The target was a nuclear transport factor 2 family protein from Acinetobacter, or possibly one domain of it: MQIKEIAQTFSLGQFSSVFQYFAEDIEWHIIGEQHIKGKENIITQCNLIQSHFNATPHQFTIHAQHQSLNTVIIQGTAEFYHANTNTIIQACDLYTFDHSNKLIRIESYCITS

The starting binder was an antibody Fv with these heavy and light variable domains: VH: DVQLQESGPSLVKPSQTLSLTCSVTGDSITSNYVSWIRKFPGNRLEYMGYVYLFDMTGYNPSLKSRISITRDTSKNQYYLDLNSVTTEDTATYYCANVFGEYWGQGTLVTVSA VL: DIVLTQSPATLSVTPGNSVSLSCRASQSVDDNLHWYQQKSHESPRLLIKYASTLESGIPSRFSGSGSGTDFTLSINSVETEDFGMYFCQQMKNAISTFGGGTKLEIK

Folding the sequences together gives this model.
């Protein structure tokens, strides 16, 4: 996969298909929530998020994608449908890769509206 | 290791709000998806609801709009509010992580006049 | 709602014998069915996740099988510490449900 495809796939919640591209010392900054260090810990977190996605009707829409050198930025909206309400998350995800196309940092800026 | 502990009143009068706190210690990666479960007299378990990242929540429809689950990440605490209680809400209340690997010890709440 | 029906409601067994506990779902939960043990005055204890995966630290005499709507918890050579309540839980839906439980008691 190209680095744009890796970033897009992760932002769409298709986590397991991109685990192979994680650097061992990868970091995930979920701004305002968590700072997760290490490949194994991030995979654990991805499995938790995947369980939530599988249990809740939802839709992901990517609005824009940008690349500058070794950084990819994905802008999108996640919608989760509950019985009485919907949850809408506006997201900007920054992905930093090394020269071997390994993912070394994810920064997630998520605003619930 | 993760430890969860419920705290709150053991006796609540009908029509009042039941408020409980779940205090979480240890590794937070598996505890950022917290559920409330209760056990009625007669050993029936009922899943009440959850709170997850970005304050996403889901509630058992049988509890309708009576239930609220919130969190304070700075204190690593999770809260259950159940409004307009009746004697049918008498139960042992547990908090647990979503995978059910860690449970609090449980707290008995009796609703009586 | 997905209803989980556990049978039998009570199972009396002499230690050393083997038993099977049933959990039937009203609609398919795929493999998203989990088993718990709860002894008197204790919190539930996860035994089996995803129908057949033994939780770390759980004795190998416990095993799970099934998929879809029919699930079985098996205990080979029941020990005295195994007596108590057993619950199944489905997590296919965002709001999970539990079975009514099976009480395992000494014969």

The site combined a helical face, including the target's Q45, L48, I49 and H52, with strands carrying I30, E33, Q34, I89 and C110. The heavy chain made most of the starting contacts, particularly through CDR-H2. Below, binder residues are marked heavy or light, and all others belong to the target. Numbering runs sequentially along each chain rather than following an antibody scheme. All structures and outcomes come from a structure prediction model, and real binding may differ.

## Step 1: heavy Y33H

Heavy Y33, in CDR-H1, began with a hydrogen bond to the target's H52. Replacing it with histidine left the design level by the score, so the starting sequence stayed. The smaller ring only grazed H52, heavy I29 lost touch with Q45, and heavy V98 met L48. The hydrogen bond appeared dispensable.

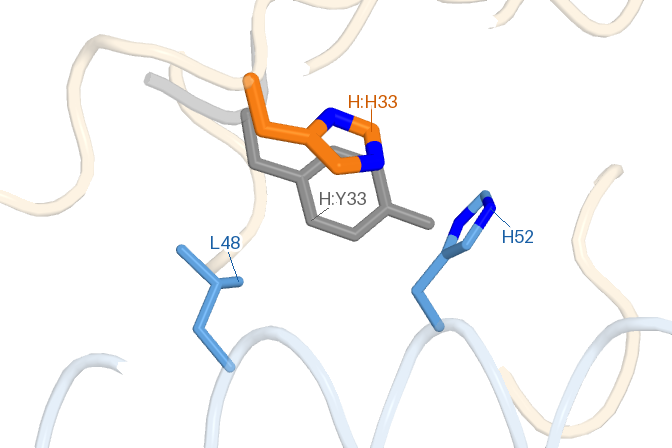
Heavy Y33H near the target's L48 and H52, with the old side chain in gray, the new one in orange and target residues in blue. Throughout, dashed lines are the polar contacts of just the one model drawn; the description keeps to bonds found in a majority of the models.

## Step 2: heavy S28G

This mutation removed a CDR-H1 side chain that just brushed the target's Q34. The score was essentially unchanged, and the serine was kept. Glycine made no lasting contact, though heavy V98 again reached L48. There was probably little to lose at this edge of the interface.

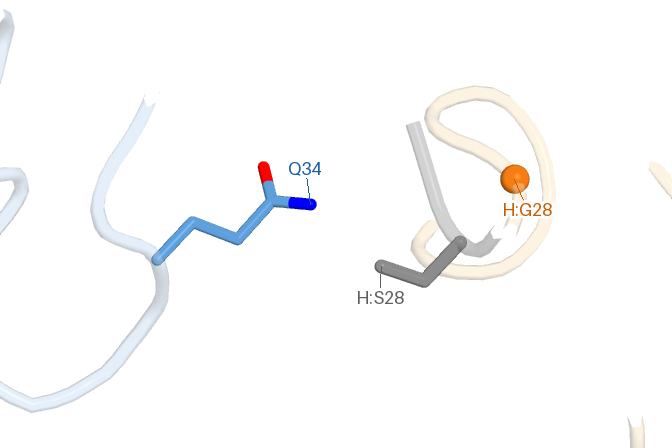
Heavy S28G beside the target's Q34.

## Step 3: heavy F99N

In CDR-H3, heavy F99 rested against the target's L48. The asparagine variant was comparable by the score and was set aside. It made only glancing contact with T44 and L48, but heavy V98 settled against L48, perhaps making up for the missing ring.

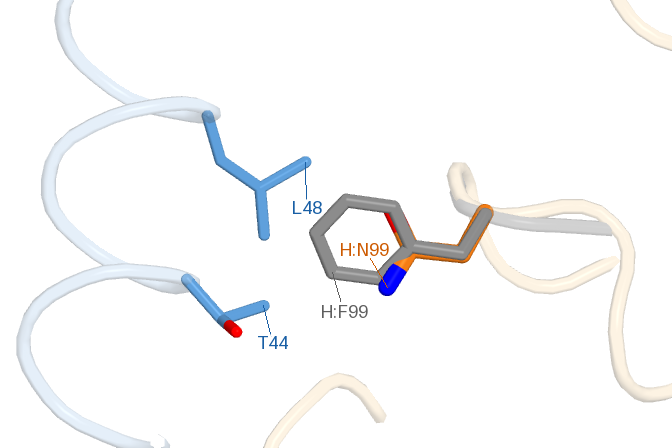
Heavy F99N with the target's T44 and L48, the old binder overlaid on the new pose.

## Step 4: heavy N32H

Heavy N32, in CDR-H1, was hydrogen-bonded to the target's Q34. With histidine there, the design was neither superior nor inferior by the score, and nothing was carried forward. The ring lay against Q34, the backbone of heavy I29 bonded to that same glutamine, and heavy V98 touched L48. One polar contact seemed to stand in for another.

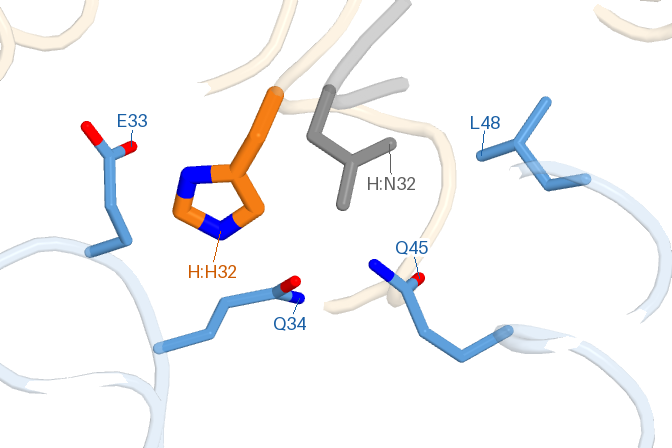
Heavy N32H among the target's E33, Q34, Q45 and L48.

## Step 5: heavy Y52F

Heavy Y52, in CDR-H2, sat against the target's I49 and H52, with a hydrogen bond to Q45. Phenylalanine, the same ring without its hydroxyl, was superior by the score and gave the best design so far.

The ring now nestled against L48 and I49. Heavy Y33 and heavy V98 also gained contact with L48, while heavy I29 exchanged its contact with Q45 for a backbone hydrogen bond to Q34. Burying a hydroxyl means stripping away its water, and against these two greasy helix residues a wholly nonpolar side chain was probably worth more than the bond to Q45.

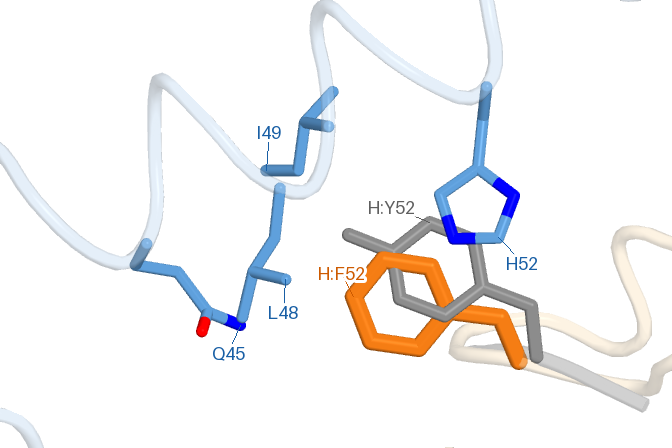
Heavy Y52F with the target's Q45, L48, I49 and H52.

## Step 6: heavy F52Y and L53V

This step restored the hydroxyl to heavy F52, which touched L48 and I49, and shortened neighboring heavy L53, which touched E33. The pair proved inferior by the score and was dropped. Tyrosine regained its bond to Q45 but left L48. Valine still reached E33, and heavy F54 picked up I89. Given step 5, the tyrosine probably contributed to the decline, but the valine's own effect could not be separated.

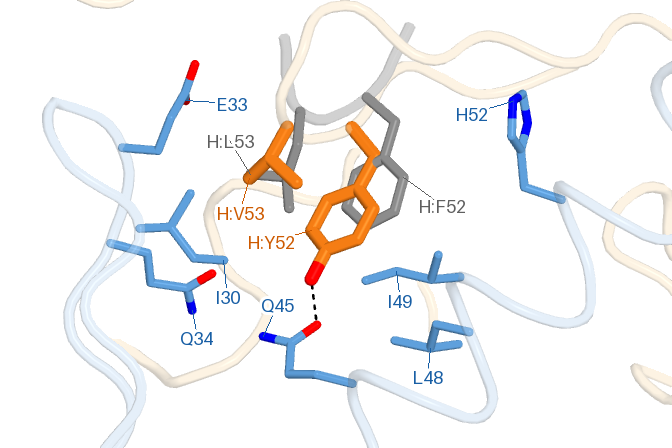
Heavy F52Y and L53V with the target's I30, E33, Q45, L48 and I49.

## Step 7: heavy F52N

Asparagine took the place of heavy F52, the ring lying on the target's L48 and I49. By the score this was far inferior, and phenylalanine stayed. The model could not place the binder reliably, so there were no new contacts to interpret. A short, polar amide would be expected to cover those hydrophobic side chains poorly.

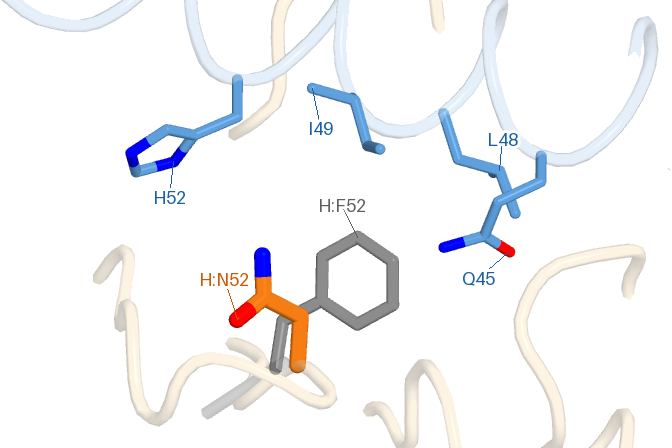
Heavy F52N with the target's Q45, L48, I49 and H52.

## Step 8: heavy N32M

Heavy N32, still bonded to the target's Q34, was changed to methionine. The result tied with the best design so far by the score and was not adopted. Methionine hardly reached Q34, but heavy Y33 moved against that residue and formed hydrogen bonds to both Q34 and Q45. Once again, a neighbor seemed able to take over.

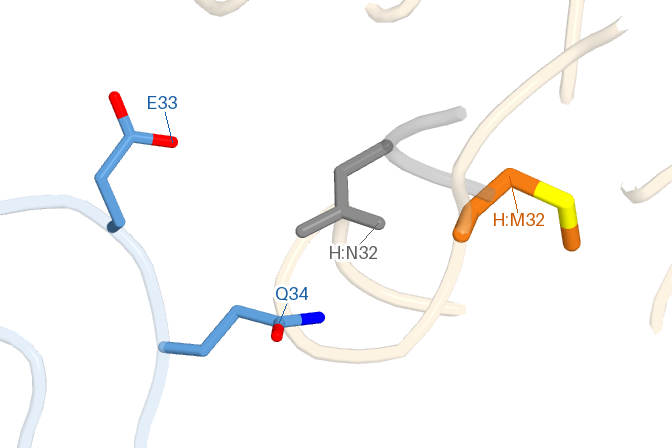
Heavy N32M near the target's E33 and Q34.

## Step 9: heavy F52H

Here the phenyl ring of heavy F52, in contact with L48 and I49, became histidine's imidazole. The variant was discarded as far inferior by the score, and its binding position was too uncertain to read. Histidine is aromatic but also smaller and polar, which suggested that a ring alone did not satisfy this patch.

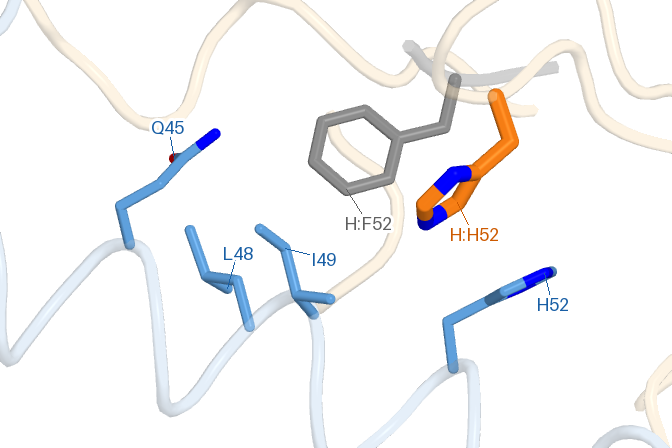
Heavy F52H with the target's Q45, L48, I49 and H52.

## Step 10: heavy Y33N

In the best design so far, heavy Y33 leaned on the target's L48. Swapping it for asparagine made no real difference by the score, so tyrosine remained. The new side chain only skimmed Q45 and L48, while heavy F54 gained I89 and heavy M56 gained T87. As in step 1, the large ring looked optional.

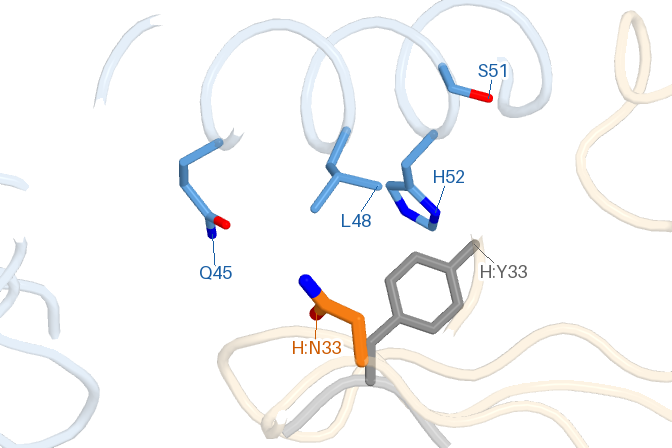
Heavy Y33N near the target's Q45, L48, S51 and H52.

## Step 11: heavy N32Y and Y50E

Heavy N32, bonded to Q34, became tyrosine. Heavy Y50, which lay against the target's H52 and hydrogen-bonded to it from CDR-H2, became glutamate. Together they left the score about where it was, and neither was kept.

The new tyrosine rested on E33 and Q34, heavy Y33 bonded to Q34, and heavy F54 reached I89. Glutamate preserved both kinds of contact with H52. A carboxylate is a natural hydrogen-bond partner for histidine, which may explain why so different a residue was accommodated.

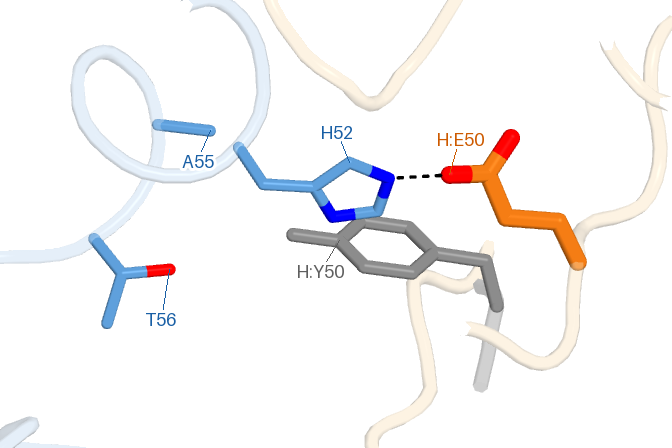
Heavy Y50E with the target's H52, A55 and T56.

## Step 12: light K92Y

Light K92, in CDR-L3, had no persistent contact with the target. The tyrosine variant was far superior by the score and became the best design so far.

Light Y92 lay against the target's N54 and hydrogen-bonded to it through its own backbone. Its neighbors engaged too: the backbone of light M91 bonded to S51, and light N93 bonded to the backbone of N54 and touched A55. Replacing a flexible, charged side chain with a broad ring may have helped seat the whole loop along the helix.

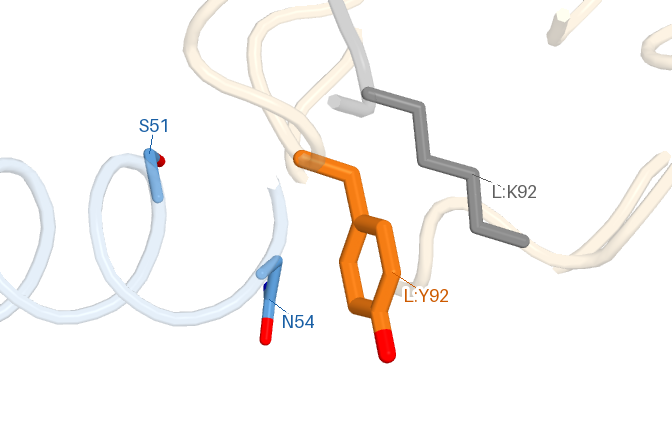
Light K92Y with the target's S51 and N54.

## Step 13: heavy F54R

Heavy F54 reached from CDR-H2 to the target's strands, touching I30, E33 and C110 and making a backbone hydrogen bond to E33. Arginine came out inferior by the score and was not retained. It kept the contacts with E33 and C110 and added a hydrogen bond to the backbone of I31, but lost I30. Despite the nearby glutamate, no salt bridge appeared. This largely nonpolar spot probably suited a phenyl ring more than a charge.

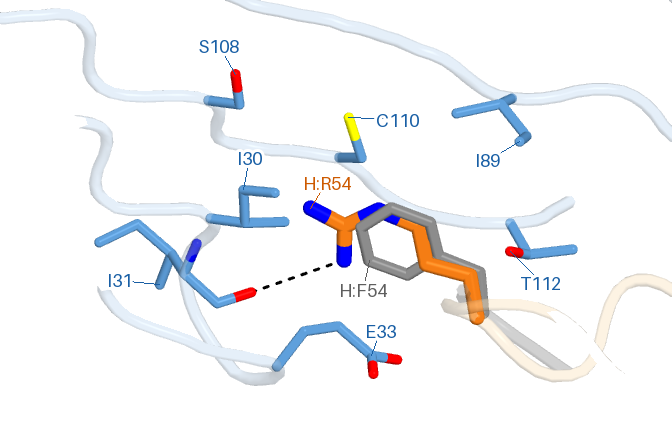
Heavy F54R with the target's I30, I31, E33, I89 and C110.

## Step 14: heavy F52L

By now heavy F52 touched the target's L48, I49 and H52. Leucine matched it by the score, and the phenylalanine stayed in place. The leucine held on to L48 and H52 but not I49, and light M91 lost its bond to S51. Set beside tyrosine, asparagine and histidine, this suggested that the position needed nonpolar bulk, whether aromatic or not.

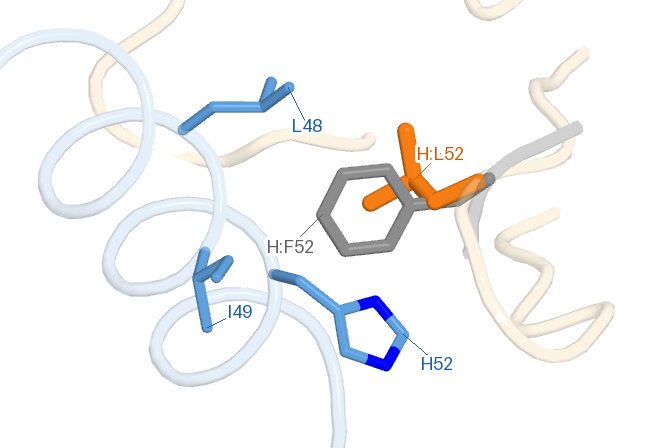
Heavy F52L with the target's L48, I49 and H52.

## Step 15: light I95G

This mutation removed the side chain of light I95, which sat against the target's A55 from CDR-L3. The design was far inferior by the score, so isoleucine was kept. Glycine made no stable contact, and the losses spread: light N93 let go of N54 and A55, and light A94 no longer rested on S51. The branched isoleucine likely braced the loop, whereas glycine allowed its backbone much more freedom.

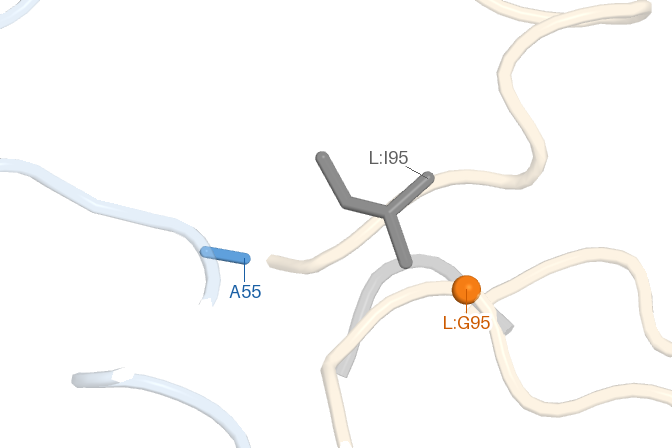
Light I95G beside the target's A55.

## Step 16: heavy V34W and F99E

Heavy V34, a CDR-H1 residue with no regular target contact, became tryptophan. Heavy F99, then touching T44 and L48, became glutamate. Superior by the score, the double mutant took over as the best design so far.

The tryptophan stayed clear of the target, and the glutamate touched only L48. Heavy F54 gained I89 and T112 while losing its backbone bond to E33, heavy M56 gained T87, and heavy V98 left L48. CDR-H2 may have settled more fully onto the strands, but the mutated residues' own contacts did not explain the gain, and neither mutation was tested alone.

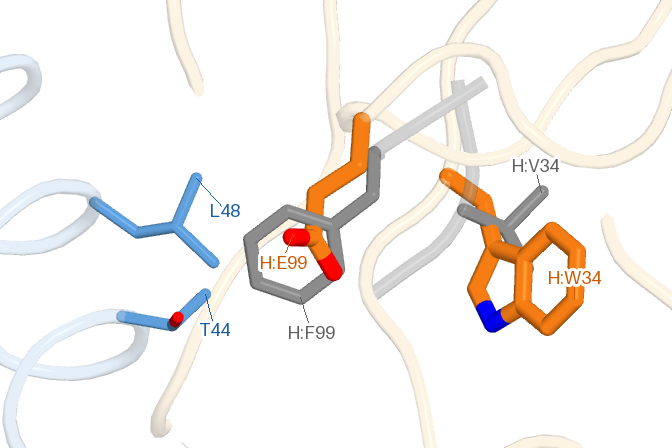
Heavy V34W and F99E with the target's T44 and L48.

## Step 17: heavy L53Y

Heavy L53 lay against the target's I30 and E33. Tyrosine in its place was inferior by the score, and leucine was retained. The larger ring kept both contacts and reached I49, but heavy F52 lost I49 and heavy F54 lost I89. Heavy T30 shifted its hydrogen bonding from Q34 to E33, and heavy F54 regained its backbone bond to E33. The extra bulk probably nudged the two neighboring phenylalanines away from their hydrophobic partners.

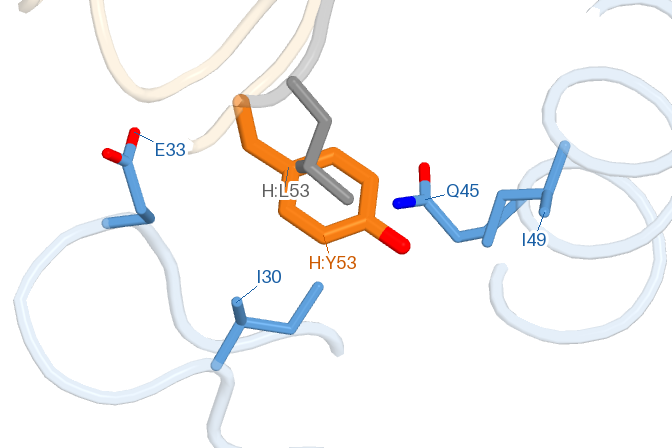
Heavy L53Y with the target's I30, E33, Q45 and I49.

## The final design

The best design overall came from step 16, carrying heavy V34W, Y52F and F99E together with light K92Y. It was far superior to the start by the score, and its interface was predicted with confidence.

Its sequences were: VH: DVQLQESGPSLVKPSQTLSLTCSVTGDSITSNYWSWIRKFPGNRLEYMGYVFLFDMTGYNPSLKSRISITRDTSKNQYYLDLNSVTTEDTATYYCANVEGEYWGQGTLVTVSA VL: DIVLTQSPATLSVTPGNSVSLSCRASQSVDDNLHWYQQKSHESPRLLIKYASTLESGIPSRFSGSGSGTDFTLSINSVETEDFGMYFCQQMYNAISTFGGGTKLEIK

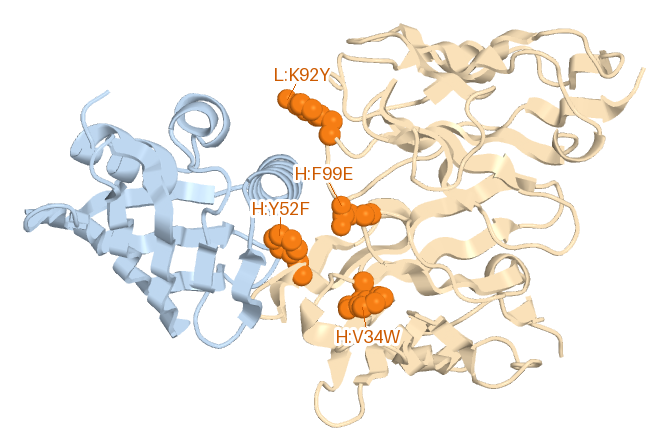
The whole final complex, with the target in pale blue, the binder in pale orange and side chains that differ from the start as orange spheres.

## What this target wants

The predictions favored a hydrophobic CDR-H2 spanning helix and strands. Heavy position 52 needed a sizable nonpolar residue, phenylalanine or leucine, over the target's L48. Leucine at heavy 53 and phenylalanine at heavy 54 covered I30 and E33, with the ring extending to I89, C110 and T112. Around them, heavy Y50 and M56 met the target's H52, and heavy R71 formed a salt bridge with E33, though none of these three was tested alone.

They also favored a CDR-L3 seated along S51, N54 and A55, with tyrosine at light 92 and isoleucine at light 95. Heavy positions 28, 32, 33 and 99 tolerated varied side chains, and heavy W34 and E99 were supported only as a pair.

The changes to avoid, by these predictions, were polar groups at heavy 52, a bulky tyrosine at heavy 53, arginine at heavy 54 and glycine at light 95. In CDR-H2, an added hydrogen bond did not appear to repay lost hydrophobic contact.